# Reading a helical surface: a minibinder for a DUF3310 protein

The surface this binder covers is built from helices, with aromatic and methionine side chains at one end and lysines at the other. It belongs to the DUF3310 domain-containing protein of Megasphaera elsdenii, and a 70-residue minibinder lays its first and third helices across it.

Target sequence: MIHHPDHYTWRGTECTKAIKIMTSGATGADAMYIGNIVKYLYRYPAKGTPLKDLMKARQYLDFLITTEEVKEKKREKDK

Starting binder: NIEGDKKAQKAFEKIDDKFADLYLGKPSVSDKDIEEDLKEFEKLIKKVSPSEKPKFEHLHFLQKKQLERR

Folding the sequences together gives this model.
Amino acid sequence: MIHHPDHYTWRGTECTKAIKIMTSGATGADAMYIGNIVKYLYRYPAKGTPLKDLMKARQYLDFLITTEEVKEKKREKDK
Amino acid sequence: NIEGDKKAQKAFEKIDDKFADLYLGKPSVSDKDIEEDLKEFEKLIKKVSPSEKPKFEHLHFLQKKQLERR
Repeated sequence: MIHHPDHYTWRGTECTKAIKIMTSGATGADAMYIGNIVKYLYRYPAKGTPLKDLMKARQYLDFLITTEEVKEKKREKDK
Repeated sequence: NIEGDKKAQKAFEKIDDKFADLYLGKPSVSDKDIEEDLKEFEKLIKKVSPSEKPKFEHLHFLQKKQLERR
């Protein structure tokens, strides 16, 4: 028997594989935010604290949003 | 340095966990608790590797914005 399922394997595919796919085009801080979003969305149904995991996924999405807002402000200043 | 990098990462994660508890309405966490942790995080950032410092400064900025938006 392969290692038994847990909150990082329970979907039939390893969480780390999903993270690799979703971060393959991202670099630096963006890759870290995307990776955490994927992690928390992957595991929340199987972890004992699903609402907390969903809130953490939301927090990293807010980080991405803030990062994009800063980039948009810089482009607007260049007009 | 590596130990400073690890301490800064842990400080970031502690604040992240408190935000989750705060948004869920847990009474053991307040905005002031997060403010105090952000000050400690800022101090730890001064001791991180030069190559890591911009990353941690940006993470500190994002968490500070997250608190202000509450």

All structures and outcomes here come from computer modelling of the interface, and none is measured. Each trial edits the current lead, the best design so far, and is compared with it.

## 1. D16V

What happens when binder Asp16, on helix 1, becomes valine?

Prediction: D16V ranks far better and becomes the current lead. The aspartate's side-chain hydrogen bond to target Gln59 goes, but valine keeps the backbone bond and rests against target Lys56. Elsewhere, binder Tyr23 reaches target Arg58, binder Gln66 bonds to target Asp62, and binder Ala20 loses its backbone bond to Gln59. Lysine has a long hydrocarbon stem, which may favor a nonpolar neighbor.

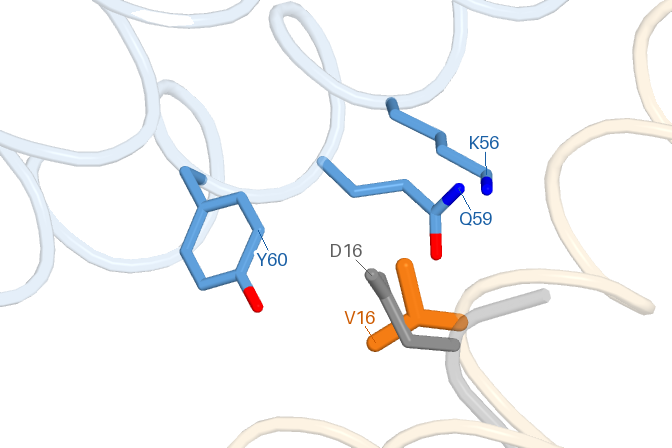
D16V beside target Lys56, Gln59 and Tyr60, with the old side chain gray, the new one orange and target residues blue. Throughout, dashed lines are the polar contacts of just the one model drawn; the discussion ignores those that don't recur across predictions.

## 2. V16T

Threonine has nearly the shape of valine, so how does it compare at binder position 16?

Prediction: V16T ranks worse, and valine stays. The backbone bond to target Gln59 survives, while the packing against target Lys56 disappears. Since the edit trades a methyl for a hydroxyl, nonpolar character seems to matter here beyond shape alone.

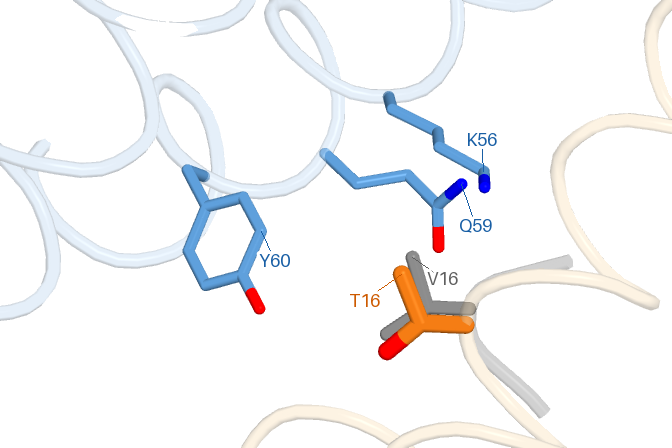
V16T with target Lys56, Gln59 and Tyr60.

## 3. F12P

What does proline do in place of binder Phe12, on helix 1?

Prediction: F12P ranks far worse. Phenylalanine lies against target Tyr60 and Phe63, whereas the variant cannot be placed reliably on the target. Proline both removes the aromatic ring and lacks the backbone NH that a helix uses, so either lost packing or a disturbed helix could be responsible.

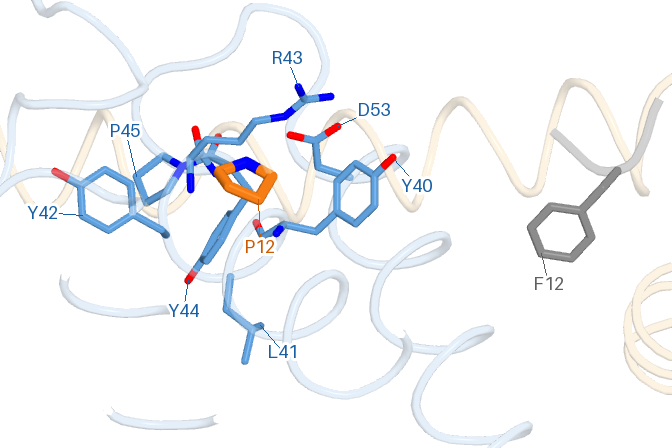
F12P laid onto the earlier design's pose, with target residues including Tyr40, Tyr42, Arg43 and Tyr44.

## 4. R69L

How does the design respond when binder Arg69, near the end of helix 3, becomes leucine?

Prediction: R69L ranks about the same and is not kept. Arginine makes a salt bridge with target Glu69 and a hydrogen bond to target Thr66; leucine finds no lasting partner. Binder Gln66 also loses its bond to target Asp62. These polar links appear to add little, perhaps because water competes for them.

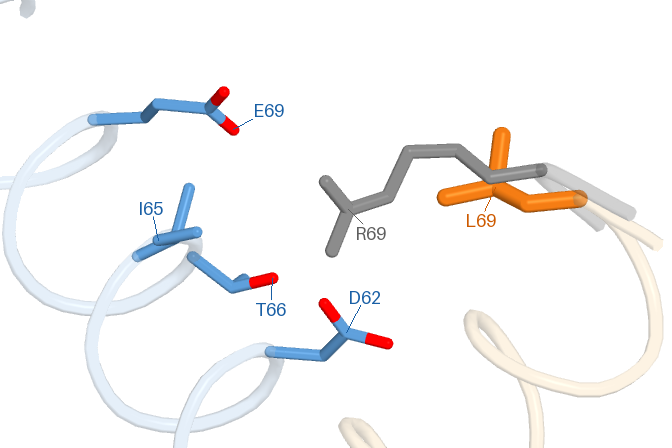
R69L near target Asp62, Ile65, Thr66 and Glu69.

## 5. K65R

And if binder Lys65, also on helix 3, becomes arginine?

Prediction: K65R leaves the ranking essentially unchanged, so lysine remains. Where lysine has no consistent contact, arginine forms a salt bridge with target Glu69 but also approaches the positive target Lys73. The attraction and repulsion may offset each other.

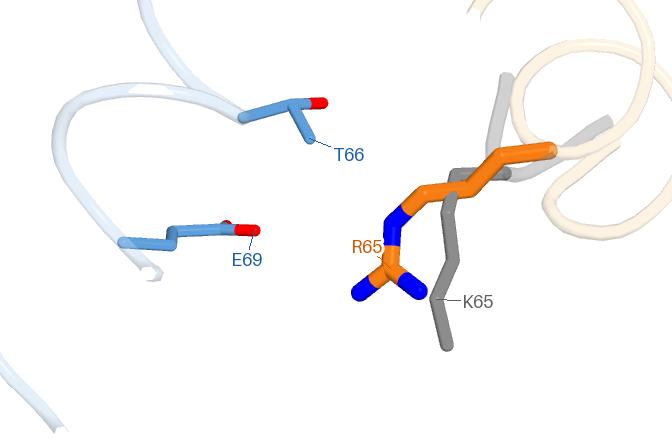
K65R with target Thr66 and Glu69.

## 6. A20N

What follows from replacing binder Ala20, on helix 1, with asparagine?

Prediction: With A20N, the design ranks far worse. Alanine's methyl sits against target Lys52, and the variant has no dependable bound arrangement. A larger, polar side chain may be hard to accommodate there, though there are no new contacts to confirm it.

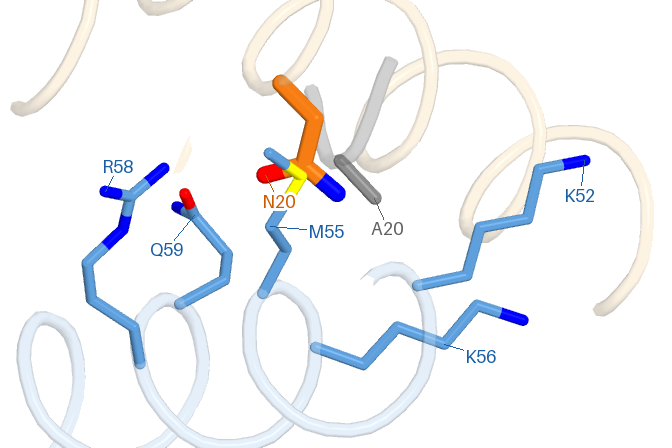
A20N among target Lys52, Met55, Lys56, Arg58 and Gln59.

## 7. Y23L and L62F

Suppose binder Tyr23 on helix 1 becomes leucine while binder Leu62 on helix 3 becomes phenylalanine: where does the pair land?

Prediction: Together, Y23L and L62F rank better, and both enter the current lead. Leu23 keeps tyrosine's contact with target Met55 but gives up target Arg58. Phe62 meets the same target residues as leucine: Tyr33, Phe63 and Thr66. Binder Gln66 gains a hydrogen bond to the backbone of target Gln59 and packing against target Phe63. This trial alone cannot divide the credit between the edits.

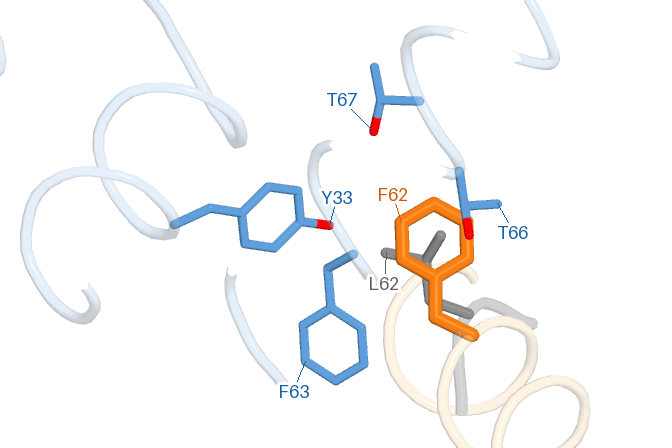
L62F with target Tyr33, Phe63, Thr66 and Thr67.

## 8. A20E

How does a negatively charged glutamate fare at binder position 20?

Prediction: A20E ranks far worse. Alanine's contact with target Lys52 gives way to a complex too uncertain to interpret. An acid could in principle pair with that lysine, so the result suggests that available room matters more here than complementary charge.

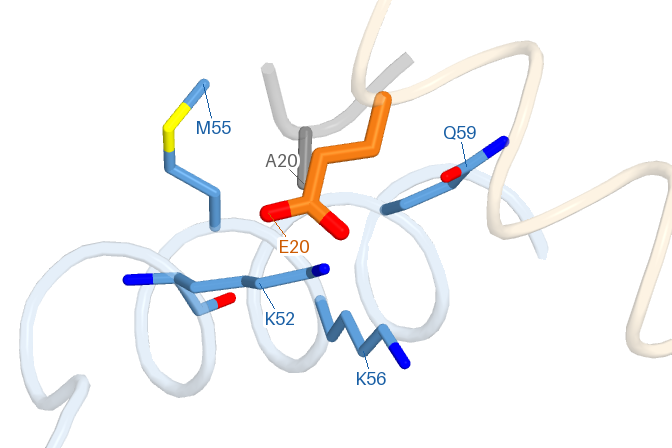
A20E beside target Lys52, Met55, Lys56 and Gln59.

## 9. S30T

What about changing Ser30, in a binder loop, to threonine?

Prediction: S30T ranks level with the current lead and is not carried forward. Neither side chain engages the target in a sustained way, so the extra methyl probably has nothing to act on at the interface.

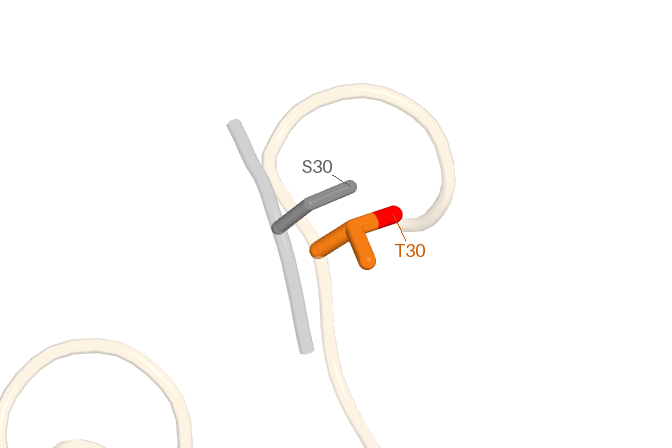
S30T, with no target residue close enough to be drawn.

## 10. A20Y

What does the aromatic ring of tyrosine do in place of binder Ala20?

Prediction: The A20Y variant ranks far worse. Alanine touches only target Lys52, while tyrosine also reaches Met55, Lys56 and Gln59, hydrogen bonding to the last. Binder Gln9 and Phe12 gain target Met32, and binder Lys55 gains target Ala29. However, binder Val16 loses its backbone bond to Gln59, and binder Leu23 and Leu24 lose target Met55 and Leu51, respectively. The ring seems to make its contacts by displacing its neighbors.

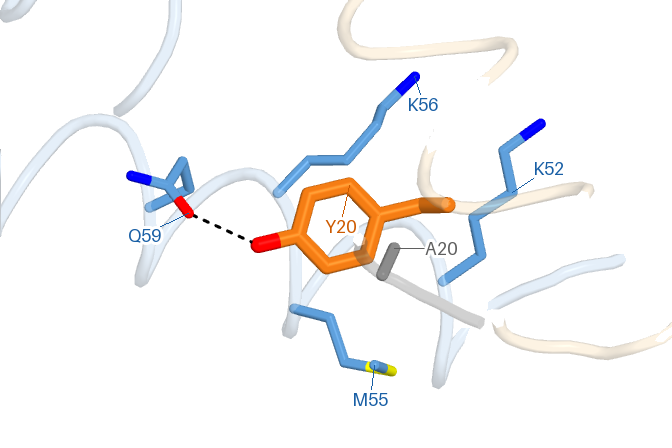
A20Y among target Lys52, Met55, Lys56 and Gln59.

## 11. F12R and F62W

What if binder Phe12 becomes arginine and binder Phe62 becomes tryptophan?

Prediction: F12R with F62W ranks far worse. In the current lead, both rings touch target Phe63, with Phe12 also on target Tyr60 and Phe62 on target Tyr33 and Thr66. No trustworthy placement emerges for the variant. Charge in an aromatic patch or added bulk could be at fault, and the two cannot be separated here.

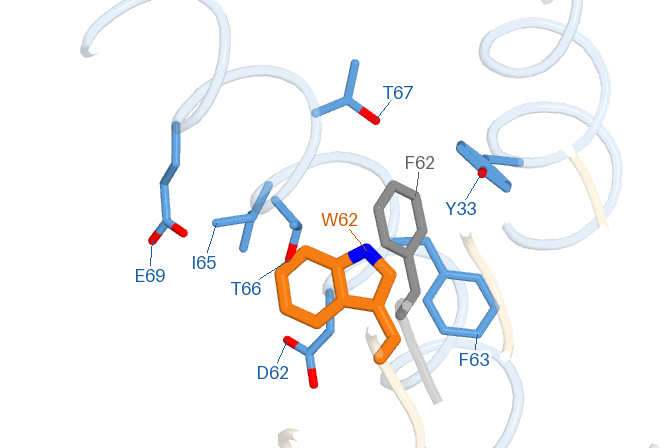
F62W laid onto the earlier design's pose, with target residues including Tyr33, Phe63 and Thr66.

## 12. L24W

How does tryptophan compare with leucine at binder position 24, on helix 1?

Prediction: L24W ranks far worse than the current lead. Leucine nestles among target Leu51, Lys52 and Met55, while the variant's position on the target is unresolved. Both side chains are hydrophobic, so the likely difficulty is the size and rigid shape of the indole.

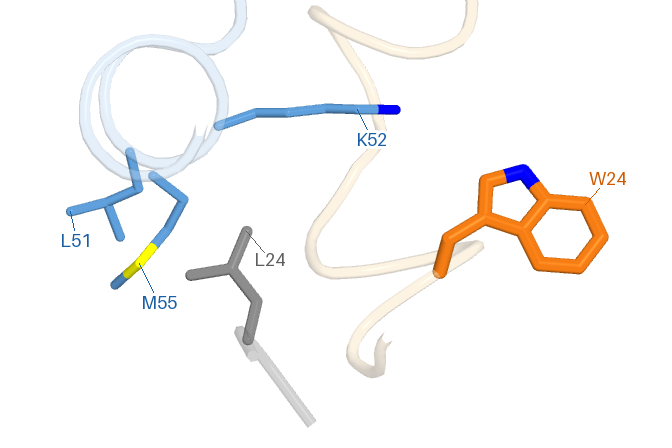
L24W laid onto the earlier design's pose, beside target Leu51, Lys52 and Met55.

## 13. D17H

What is the effect of turning binder Asp17, on helix 1, into histidine?

Prediction: D17H ranks far worse. Aspartate forms salt bridges with target Lys52 and Lys56 and also leans on the latter; with histidine, no convincing complex forms in the model. Histidine is bulkier and mostly neutral, so it is probably a poor substitute for a carboxylate between positive charges.

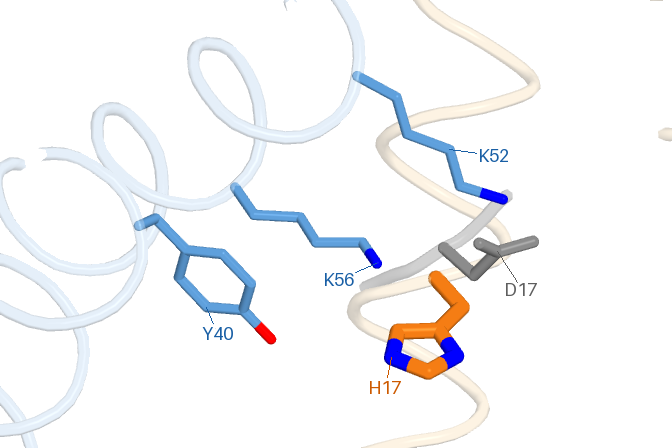
D17H with target Tyr40, Lys52 and Lys56.

## 14. A20I

Where does isoleucine, branched and wholly nonpolar, rank at binder position 20?

Prediction: A20I ranks far worse. Isoleucine keeps alanine's contact with target Lys52 and adds target Met55. Binder Val16 now rests against target Gln59 but loses its backbone bond to it, along with its packing on target Lys56. Binder Gln63 gains a bond to Gln59, and binder Phe62 leaves target Tyr33. With polarity out of the picture, bulk that shifts the binder is the likeliest explanation.

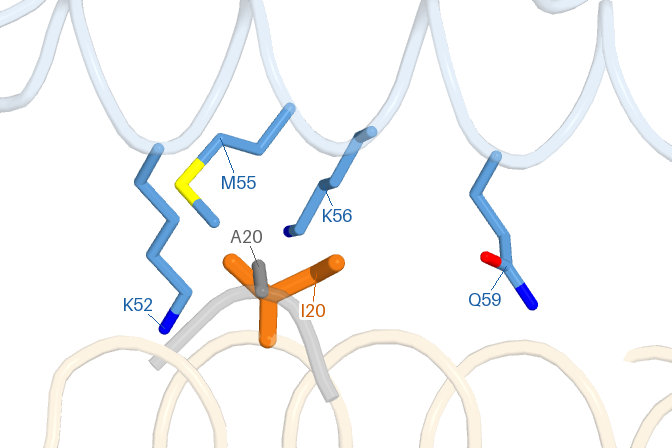
A20I near target Lys52, Met55, Lys56 and Gln59.

## 15. F19M

What changes when binder Phe19, on helix 1, becomes methionine?

Prediction: F19M makes no appreciable difference to the ranking, and phenylalanine is retained. Either side chain lies against target Gln59, which suggests that this contact does not require an aromatic ring.

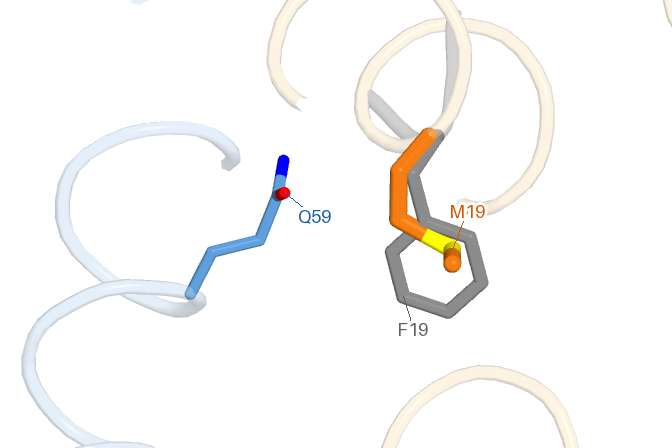
F19M beside target Gln59.

## 16. D17E and A20Q

How does the binder fare with glutamate for Asp17 and glutamine for Ala20?

Prediction: The combination of D17E and A20Q ranks far worse. Asp17 bridges target Lys52 and Lys56, and Ala20 touches Lys52, but the variant yields no reliable contacts to compare. Crowding at position 20 would fit the earlier trials, so the effect of the longer acid at 17 remains unknown.

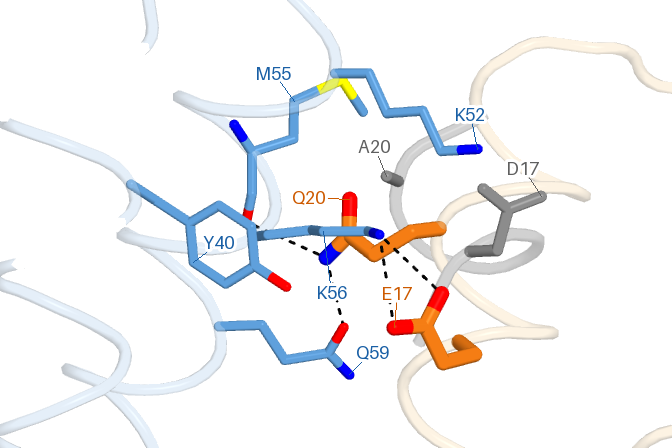
D17E and A20Q with target Tyr40, Lys52, Met55, Lys56 and Gln59.

## 17. F62L

What happens if binder Phe62 returns to leucine while Leu23 stays?

Prediction: F62L ranks better and gives the new current lead. Leucine covers the same target residues, Tyr33, Phe63 and Thr66. Binder Arg69 gains a hydrogen bond to target Thr66, and binder Gln66 comes off target Phe63. These contacts do not clearly explain the gain. Since this design differs from the trial 1 lead only by Y23L, that edit can now be credited as an improvement of its own.

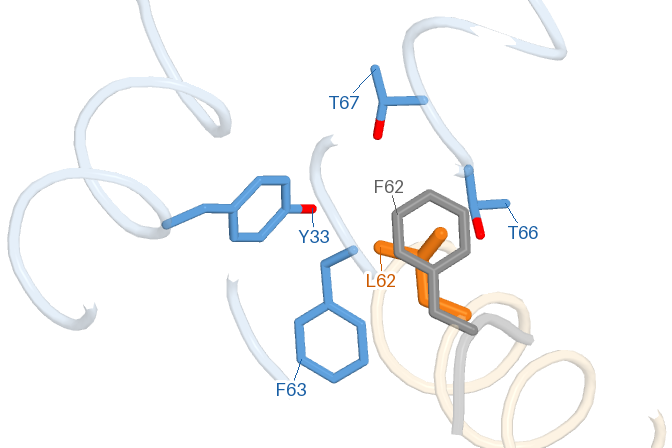
F62L with target Tyr33, Phe63, Thr66 and Thr67.

## 18. L59M

What does methionine do in place of binder Leu59, on helix 3?

Prediction: L59M ranks better and is carried forward. Both side chains contact target Met32 and Tyr33, so the differences lie elsewhere. Binder Phe12 reaches Met32, binder His58 hydrogen bonds to target Thr67, and binder Gln66 exchanges its bond to the backbone of target Gln59 for packing on target Phe63. The flexible, unbranched methionine may let its neighbors settle more closely.

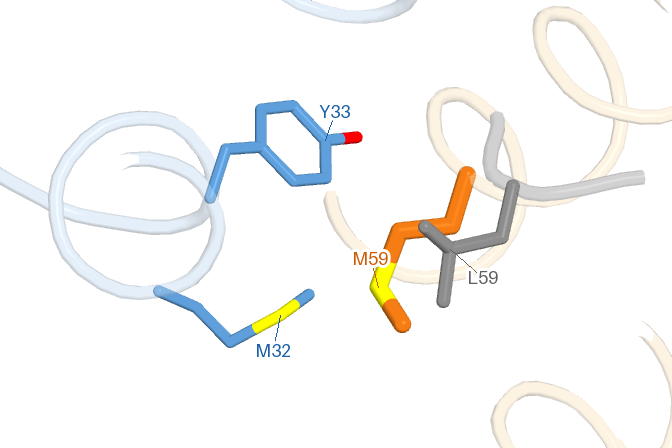
L59M beside target Met32 and Tyr33.

## What the target wants from a binder

The best design overall carries D16V, Y23L and L59M. It ranks far better than the start, and its interface is predicted with confidence.

Final binder: NIEGDKKAQKAFEKIVDKFADLLLGKPSVSDKDIEEDLKEFEKLIKKVSPSEKPKFEHMHFLQKKQLERR

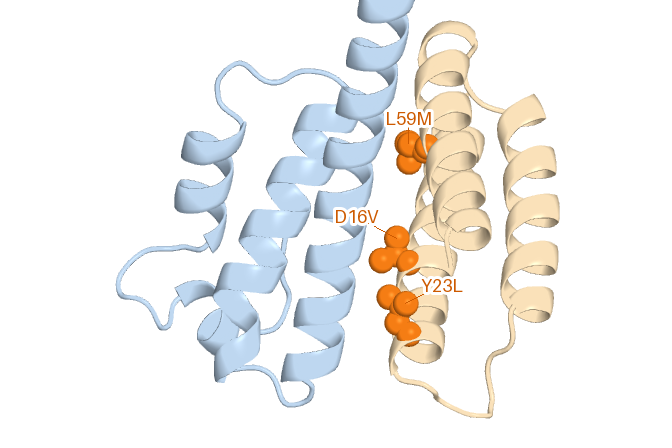
The final complex, with the target pale blue, the binder pale orange and side chains that differ from the start as orange spheres.

On binder helix 1, the predictions favor nonpolar side chains of fitting size: Phe12 against target Met32, Tyr60 and Phe63, Val16 against target Lys56 and Tyr60, and leucines at 23 and 24 around target Met55. They also favor aspartate at 17, facing target Lys52 and Lys56, and a small alanine at 20.

On binder helix 3, they favor methionine at 59 over target Met32 and Tyr33, and leucine rather than phenylalanine at 62 against target Tyr33, Phe63 and Thr66. The edits tried at binder positions 19, 30, 65 and 69 make little difference, even when a salt bridge comes or goes.

The predictions argue against enlarging binder position 20, whatever the chemistry, and against proline at 12, a polar side chain at 16, histidine at 17 or tryptophan at 24. On this surface, they favor side chains that fit while leaving their neighbors seated.